# Design review: a nanobody against a GreA/GreB C-terminal domain protein

A tryptophan on a target loop is the most distinctive residue of this site, with side chains from all three binding loops (CDRs) of the starting nanobody gathered around it. The target is a transcription elongation factor GreA/GreB C-terminal domain-containing protein from Bacteroidota, and the sequence may represent just one domain.

Target sequence: MENKFILLHEDKELLTKALETDRQFTLLSDAEKTGIKNRLANAELVTTADFPNNVSRLYDVITLRNVHLRQNIQYKIVPPDERDDWKGKISAISPFGILLMGVTKGQAIVLQTSKKKKHYVVMEVRNAMYI

Starting nanobody: DVQLVESGGGLVQPGGSLRLSCAASGFTVSELIMGWFRQAPGKEREFIGAISAGGGSTYYAISERGRFTISRDNSKNTLYLQMNSLRPEDTAVYYCAADLIFSRGQNRGDFEDYWGQGTLVTVSS

A model of the two together, with the target as the first chain:
């Protein structure tokens, strides 16, 4: 899977700025930081008018199927200062959160940890506009 | 590369207290969500609680009911579980675990990434 994805102009600006100040981001490994920075830098920028309704963006709620655990879980993608682990609000500039940006139903998501790959399938993308 | 090693288990009388430690290596304890689990003989693994990556908040399973406290000491790269008012039904192998994300689904606090080997706690007169 390529590192390219689509992103709203304003979301890229907001998240790029957050990279400079977010404390949780600064504590990530160099490899993780570089991966997130590169993914944001290589994003294909799309205007609001052209952004597909079925593609995830900031503030969307994503339902994932954890393939190994065979359970569905939901996350809301948020800016880092709105993170709340217990309520499923995941930072868009975290190692997992960045993978949930720009995805569609049916897409496979692989999160690589030092021990294993975690496999998910996107079951639903719910646009924040309808919340 | 990443290791979690529990210690502090042992035999304790009912009503007693015990403090478990989980020494981490290969990462700092503030980088991941960390949690405690236990598994009694013949039973399913049970989530006790977790502490956020930044250490700013904790989350406990409802059944825990306030007898256990999770904390961390960043200077020692160690997670703790303080257990008070112990009962025979607390007898179990206790596991430390860490994960990049917290699973909110049907199995709250289910961790996949890193697990310790466990430390046995026996509560018996």
């Amino acid at each position: 899977m390529e590192n390219k994805f689509i992103l709203l102009h304003e979301d890229k600006e907001l998240l790029t700025k957050a990279l400079e100040t977010d404390r949780q981001f600064t504590l990530l490994s160099d490899a993780e930081k570089t991966g997130i920075k590169n993914r944001l830098a290589n994003a294909e920028l799309v205007t609001t008018a052209d952004f597909p309704n079925n593609v995830s963006r900031l503030y969307d709620v994503i339902t994932l199927r954890n393939v190994h655990l065979r359970q569905n879980i939901q996350y809301k993608i948020v800016p880092p200062d709105e993170r709340d682990d217990w309520k499923g609000k995941i930072s868009a500039i975290s190692p997992f959160g960045i993978l949930l940006m720009g995805v569609t139903k049916g897409q496979a998501i692989v999160l690589q940890t030092s021990k294993k790959k975690k496999h998910y399938v996107v079951m639903e993308v719910r646009n924040a506009m309808y919340i | 590369d990443v290791q979690l090693v529990e210690s502090g288990g042992g035999l304790v009388q009912p009503g007693g207290s015990l403090r478990l430690s989980c020494a981490a290596s290969g990462f700092t304890v503030s980088e991941l969500i960390m949690g405690w689990f236990r598994q009694a003989p013949g039973k399913e693994r049970e989530f006790i609680g977790a502490i956020s990556a930044g250490g700013g908040s904790t989350y406990y399973a409802i059944s825990e009911r306030g007898r256990f406290t999770i904390s961390r000491d960043n200077s020692k790269n160690t997670l703790y579980l303080q257990m008070n008012s112990l009962r025979p039904e607390d007898t179990a192998v206790y596991y430390c675990a860490a994960d990049l994300i917290f699973s909110r689904g049907q199995n709250r606090g289910d961790f996949e990434d890193y697990w310790g080997q466990g430390t046995l706690v026996t509560v018996s007169s």

All structures and outcomes described here are computed predictions, not measurements. Residues are numbered sequentially along each chain, not by an antibody scheme. Every mutation is in the binder, and each mutant is compared with the reference, the best design up to that point.

At the start, binder I33, A50, S52, Y59 and F102 pack around the tryptophan, target W86, and binder S57 hydrogen-bonds to it. In CDR3, D99, E112 and D113 form salt bridges with target K118.

## CDR3 and the neighbouring loops

Bearing Y59N, N107D, D113N and Y114L, the binder is predicted to bind the target far less strongly. In the reference, Y59 rests on target W86, N107 grazes target Q71, D113 pairs with target K118, and Y114 hydrogen-bonds to target S114 while lying against target K115. The mutant cannot be placed reliably on the target. Losing aromatic rings and a salt-bridging charge is a plausible cause, but no single mutation can be blamed.

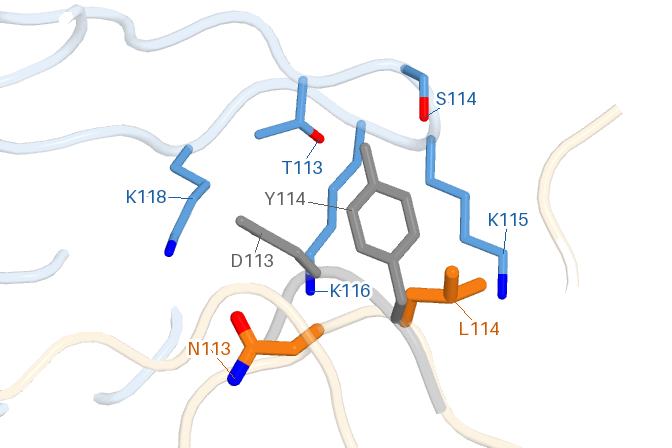
D113N and Y114L are laid onto the reference pose, with old side chains in gray, new ones in orange, and target T113, S114, K115, K116 and K118 in blue. Here and below, any dashes link polar atoms that lie close in one sampled model; the text counts only contacts that most of the models share.

L32Y makes the binder bind better in the prediction, and this mutant becomes the reference. Neither leucine nor tyrosine at this CDR1 position keeps a consistent contact with the target, so the contacts do not explain the gain.

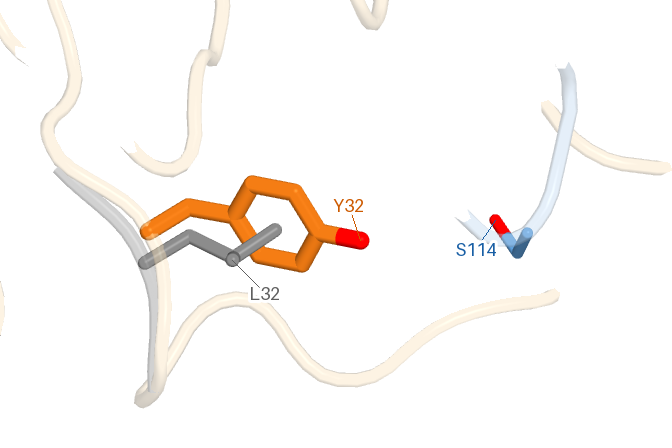
L32Y is shown with target S114.

Consider I101V with G105I. Relative to the reference, predicted affinity is sharply lowered. Binder I101 lies against target F96 and Y120, whereas the shorter valine meets target Y75 and F96. Position 105 makes no lasting contact before or after, and binder F102 comes away from target D85. Valine may fill this aromatic patch less well, although its effect is not isolated.

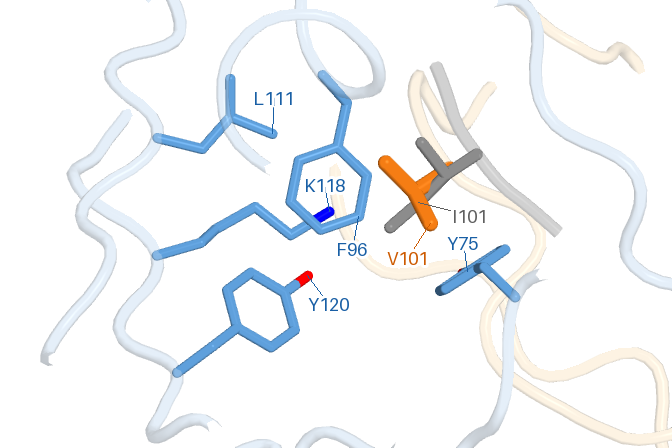
I101V is shown among target Y75, F96, L111, K118 and Y120.

## The Q24 helix, the Q71 strand and the W86 loop

The mutant with G54Y, R104E, G105I and D110I is predicted to bind more strongly, and all four mutations are carried forward. In CDR2, G54 only brushes target Q24, while the tyrosine lies against the helix at target Q24 and L27. In CDR3, I105 now meets target Q71, and I110 stays on target L69 without the aspartate's hydrogen bond to Q71. R104E exchanges packing on target K87 for a faint touch on target I73.

Elsewhere, binder S103 gains a hydrogen bond to target Y75, and packing on target W86 passes from binder S57 to S52. Added nonpolar contact may explain the gain. G105I appears in both this mutant and the previous one, so it does not decide the outcome alone.

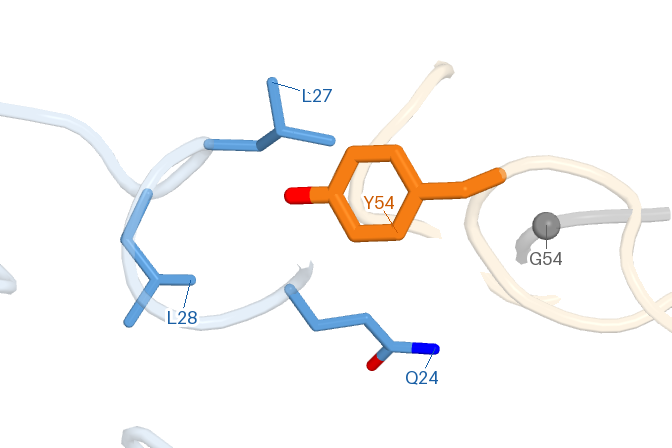
G54Y is shown beside target Q24, L27 and L28.

Taken on its own, F102Y appears roughly neutral for predicted binding, and the reference stands. Either ring sits against target D85 and W86, with the same backbone hydrogen bond to target Y75. Binder E112 picks up a salt bridge to target K118, but the added hydroxyl finds no partner of its own.

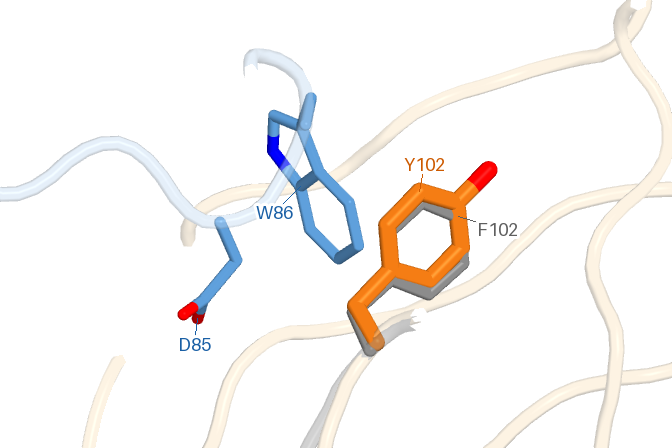
F102Y is shown with target D85 and W86.

Bearing Y54R, the binder is expected to bind less strongly. Arginine still reaches target Q24 and L27, but binder F102 loses its backbone hydrogen bond to target Y75. A flexible, charged chain may cover this helix less well than a flat ring, even when it touches the same residues.

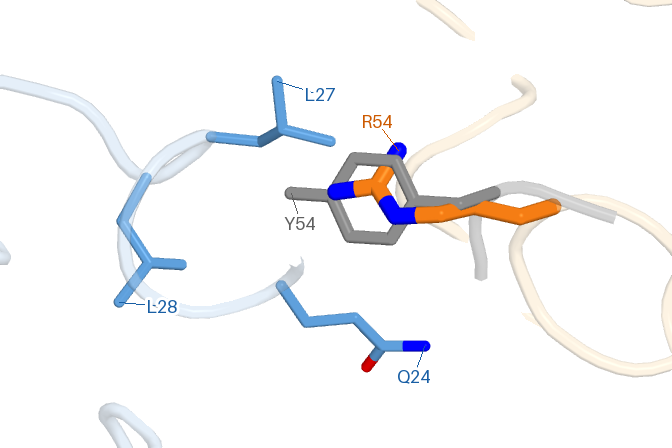
Y54R is shown beside target Q24, L27 and L28.

## The surface around target L69 and the binder's periphery

Together, T58F and E112Y make predicted binding far worse. Position 58 in CDR2 only skims target W86 either way. Binder E112, however, hydrogen-bonds to target N66, packs against target L69 and K118, and makes a backbone hydrogen bond with target K116. Tyrosine keeps none of this, and binder F102, S103 and I105 also lose contacts. The likeliest reading is that the glutamate anchors CDR3, though T58F may contribute.

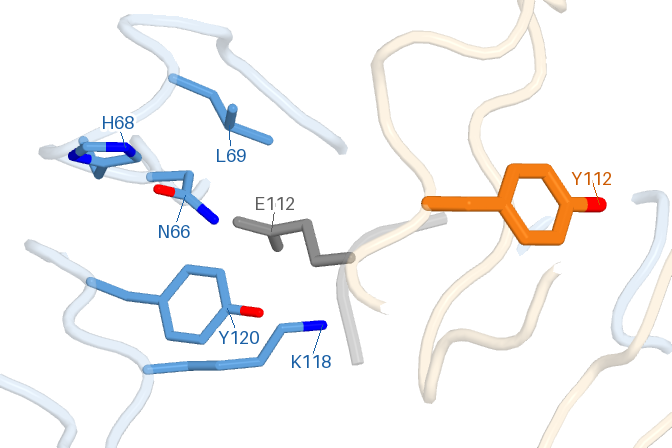
E112Y is shown with target N66, H68, L69, K118 and Y120.

Consider S103H, I105R, Q106R and I110V, all in CDR3. Computed affinity is about unchanged, and none is kept. Histidine trades the serine's hydrogen bond to target Y75 for one to target Q71 and stays against target I73. R105 lies on target Q71 as isoleucine does, perhaps through its aliphatic stem. Position 106 remains unengaged, and V110 hardly reaches target L69. These changes may each be mild, or they may offset one another.

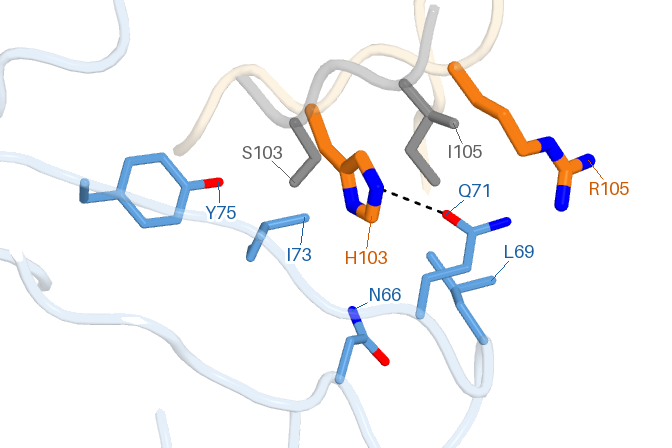
S103H and I105R are shown with target N66, L69, Q71, I73 and Y75.

The mutant with T28N and Q106G is predicted to bind about as strongly as the reference and is not adopted. Neither position, in CDR1 and CDR3 respectively, holds a target contact before or after, which fits the neutral result.

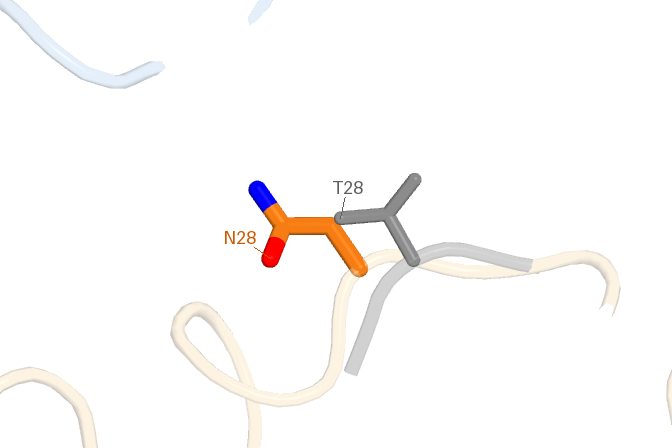
T28N is shown with no target residue near enough to draw.

## Packing on target L27, Q71 and W86

Taken together, I33M and Y54V strongly disfavor binding in the model. M33 in CDR1 keeps the isoleucine's contacts with target D85 and W86, but V54 holds only target Q24 and loses L27. Binder F102 also leaves target D85. The charge contacts look better, since binder E112 bridges to target K118 and binder E31 moves away from target E32. Poorer packing may outweigh those changes, with either mutation responsible.

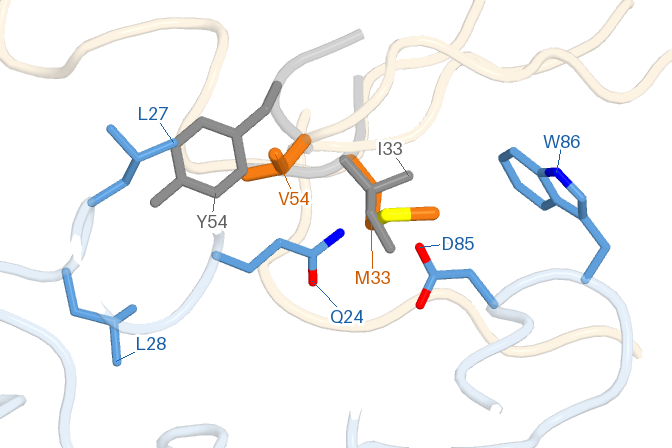
Y54V and I33M are shown with target Q24, L27, L28, D85 and W86.

Bearing I105A, the binder is predicted to bind less strongly. Isoleucine rests on target Q71, which alanine's methyl group scarcely reaches, and a new backbone hydrogen bond between binder A53 and target D85 does not compensate. This single mutation suggests that position 105 needs enough length to meet the strand.

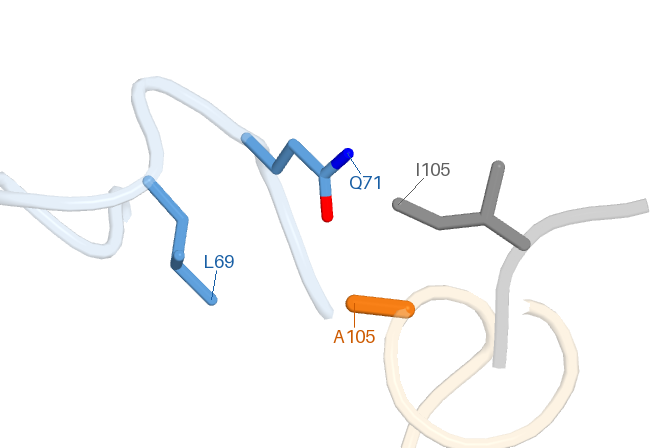
I105A is shown with target L69 and Q71, with the old binder laid onto the new pose.

S57M makes the modelled binding worse. The CDR2 serine hydrogen-bonds to target W86, whereas methionine only grazes it, and binder F102 loses its backbone bond to target Y75. Binder D1, E112 and D113 gain polar contacts with target K115, K118 and K116, respectively, without rescuing the mutant. A small hydroxyl side chain seems to suit this spot beside the tryptophan better than a long nonpolar one.

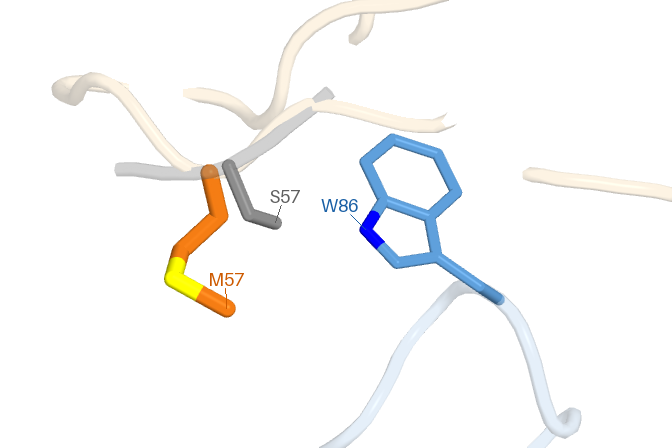
S57M is shown beside target W86.

## The surface around target Y75

Consider I101W with F102L. Predicted affinity is greatly lowered. I101 packs against target Y75, F96 and L111. The tryptophan spreads across target I90, S94, P95, F96 and L111 and takes over the backbone bond to Y75 from binder F102. L102 loses target W86 and only brushes D85, the whole pose shifts, and binder I105 leaves target Q71. Wider contact at one position may come at the expense of the loop's fit, though the added bulk and the lost ring cannot be separated.

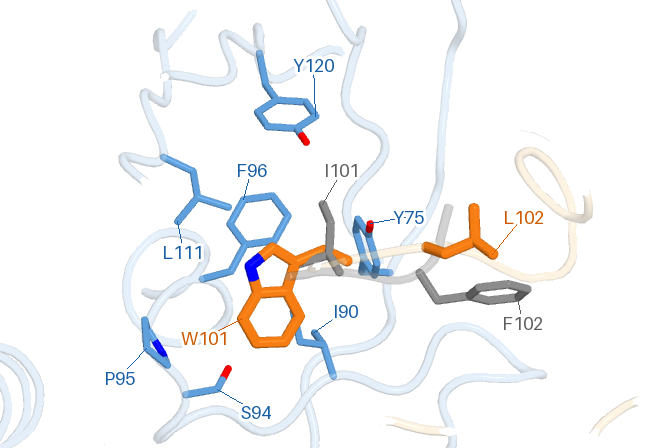
I101W and F102L are shown with target Y75, I90, S94, P95, F96, L111 and Y120.

The mutant with Y54D, S57L, T58V and S103W is expected to bind less strongly. D54 keeps target Q24 but loses L27. L57 replaces the hydrogen bond to target W86 with packing, position 58 stays marginal, and binder S52 comes off that tryptophan. W103 gives up the serine's bond to target Y75 and covers target N66, L69, Q71 and I73. The broader contact apparently does not repay the lost hydrogen bonds and helix packing.

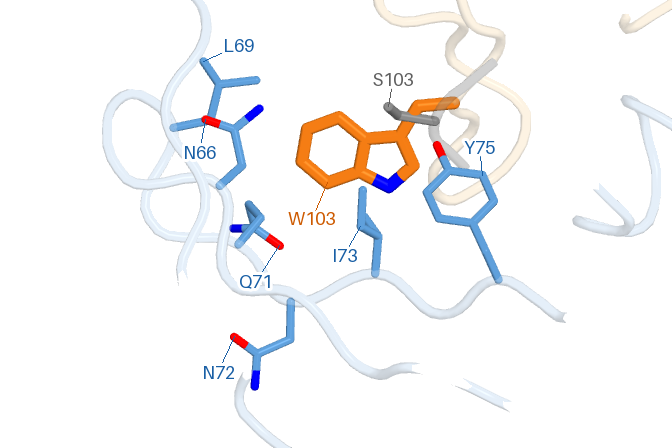
S103W is shown with target N66, L69, Q71, N72, I73 and Y75.

## Binder positions behind the contact surface

Taken together, V29F and G109V are predicted to favor binding, and both enter the reference. Neither position, in CDR1 and CDR3 respectively, touches the target consistently before or after. Binder E112 gains the salt bridge to target K118, while binder Y114 leaves target K115. That bridge also appears in weaker mutants, so the contacts leave the gain unexplained. An effect on loop shape is possible.

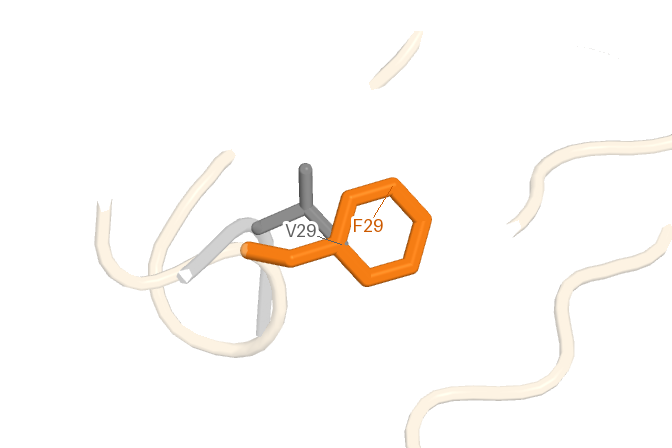
V29F is shown with no target residue within drawing range.

## Around target W86 and K118

Bearing A50R and D99E, the binder is predicted to bind less strongly. Position 50 in CDR2 still packs against target W86, and position 99 in CDR3 still pairs with target K118. However, binder Y59 loses target W86 and binder Y54 loses target L27, while CDR1 gains contacts with target Q24, L28 and E32. The longer side chains may keep their partners only by displacing neighbours.

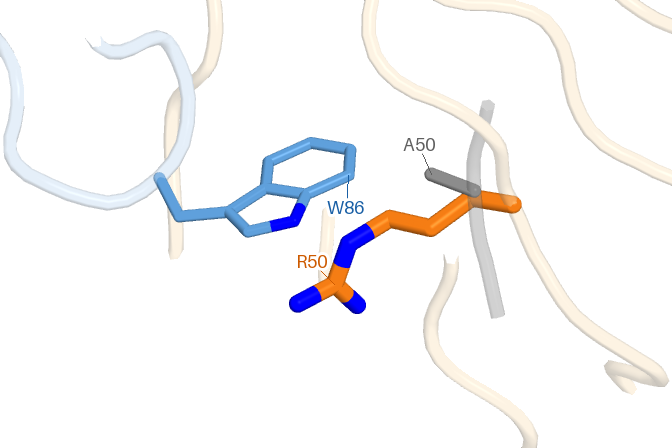
A50R is shown beside target W86.

Y54N with S103R makes the computed binding far worse. N54 loses target L27 and scarcely meets Q24. R103 lies on target I73, gives up the hydrogen bond to target Y75, and brings a positive charge close to target K118. CDR1 gains some contacts, but binder F102 loses its hold on target Y75 and D85, and binder E112 its bond to target N66. Charge repulsion and reduced helix contact are both plausible causes.

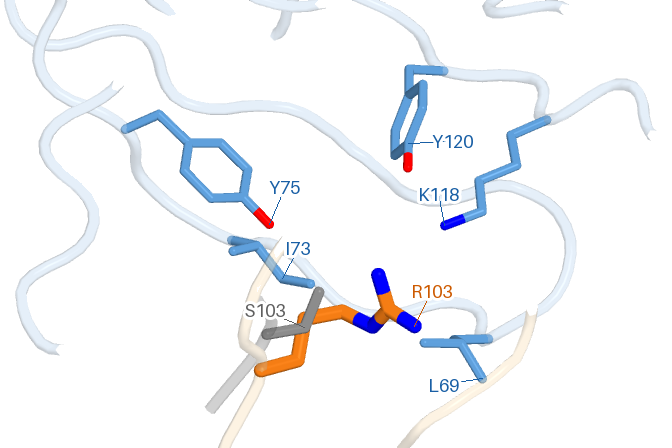
S103R is shown with target L69, I73, Y75, K118 and Y120.

Consider T58F, D99W, L100N and I105Q. Predicted affinity falls far below that of the reference. There, T58 skims target W86, D99 pairs with target K118, L100 rests on target L111 and T113, and I105 on target Q71 and I73. The mutant has no dependable pose, so its contacts are unknown. Removing a salt bridge while making nonpolar packing residues polar could account for the result.

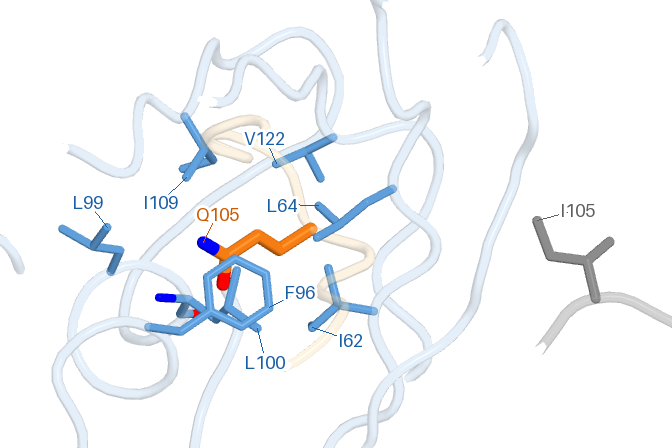
I105Q is laid onto the reference pose, with target I62, L64, F96, L99, L100, I109 and V122 drawn.

## The whole interface

The best design carries V29F, L32Y, G54Y, R104E, G105I, G109V and D110I. It is predicted to bind far better than the starting nanobody, and its interface is modelled with confidence.

Final sequence: DVQLVESGGGLVQPGGSLRLSCAASGFTFSEYIMGWFRQAPGKEREFIGAISAYGGSTYYAISERGRFTISRDNSKNTLYLQMNSLRPEDTAVYYCAADLIFSEIQNRVIFEDYWGQGTLVTVSS

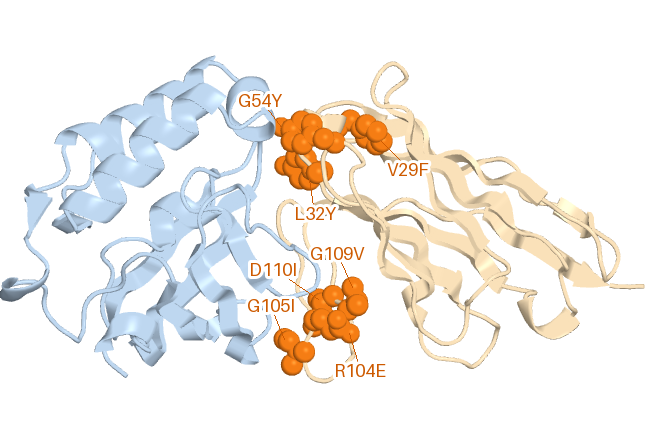
The final complex is shown with the target in pale blue, the binder in pale orange, and side chains that differ from the start as orange spheres.

The predictions favor a close fit around target W86, built from binder I33, small residues at 50 and 52, a hydrogen-bonding S57, Y59, and phenylalanine or tyrosine at 102. On the helix at target Q24 and L27, they favor tyrosine at binder position 54, as every mutant replacing it fares worse, although only Y54R tests this alone.

In CDR3, they favor aliphatic side chains at 100, 101, 105 and 110, hydrogen bonds from the F102 backbone and S103 to target Y75, and acidic D99, E112 and D113 around target K118. Binder H103, R105 and V110 are tolerated in combination. Binder Y32 and the F29 and V109 pair help for reasons the contacts do not reveal.

The predictions argue most directly against arginine at binder position 54, a long nonpolar residue at 57 and alanine at 105. With less certainty, because the mutations come in groups, they also disfavor enlarging 50, resizing 101, removing the ring at 102, placing a positive charge at 103, and replacing the acids that face target K118.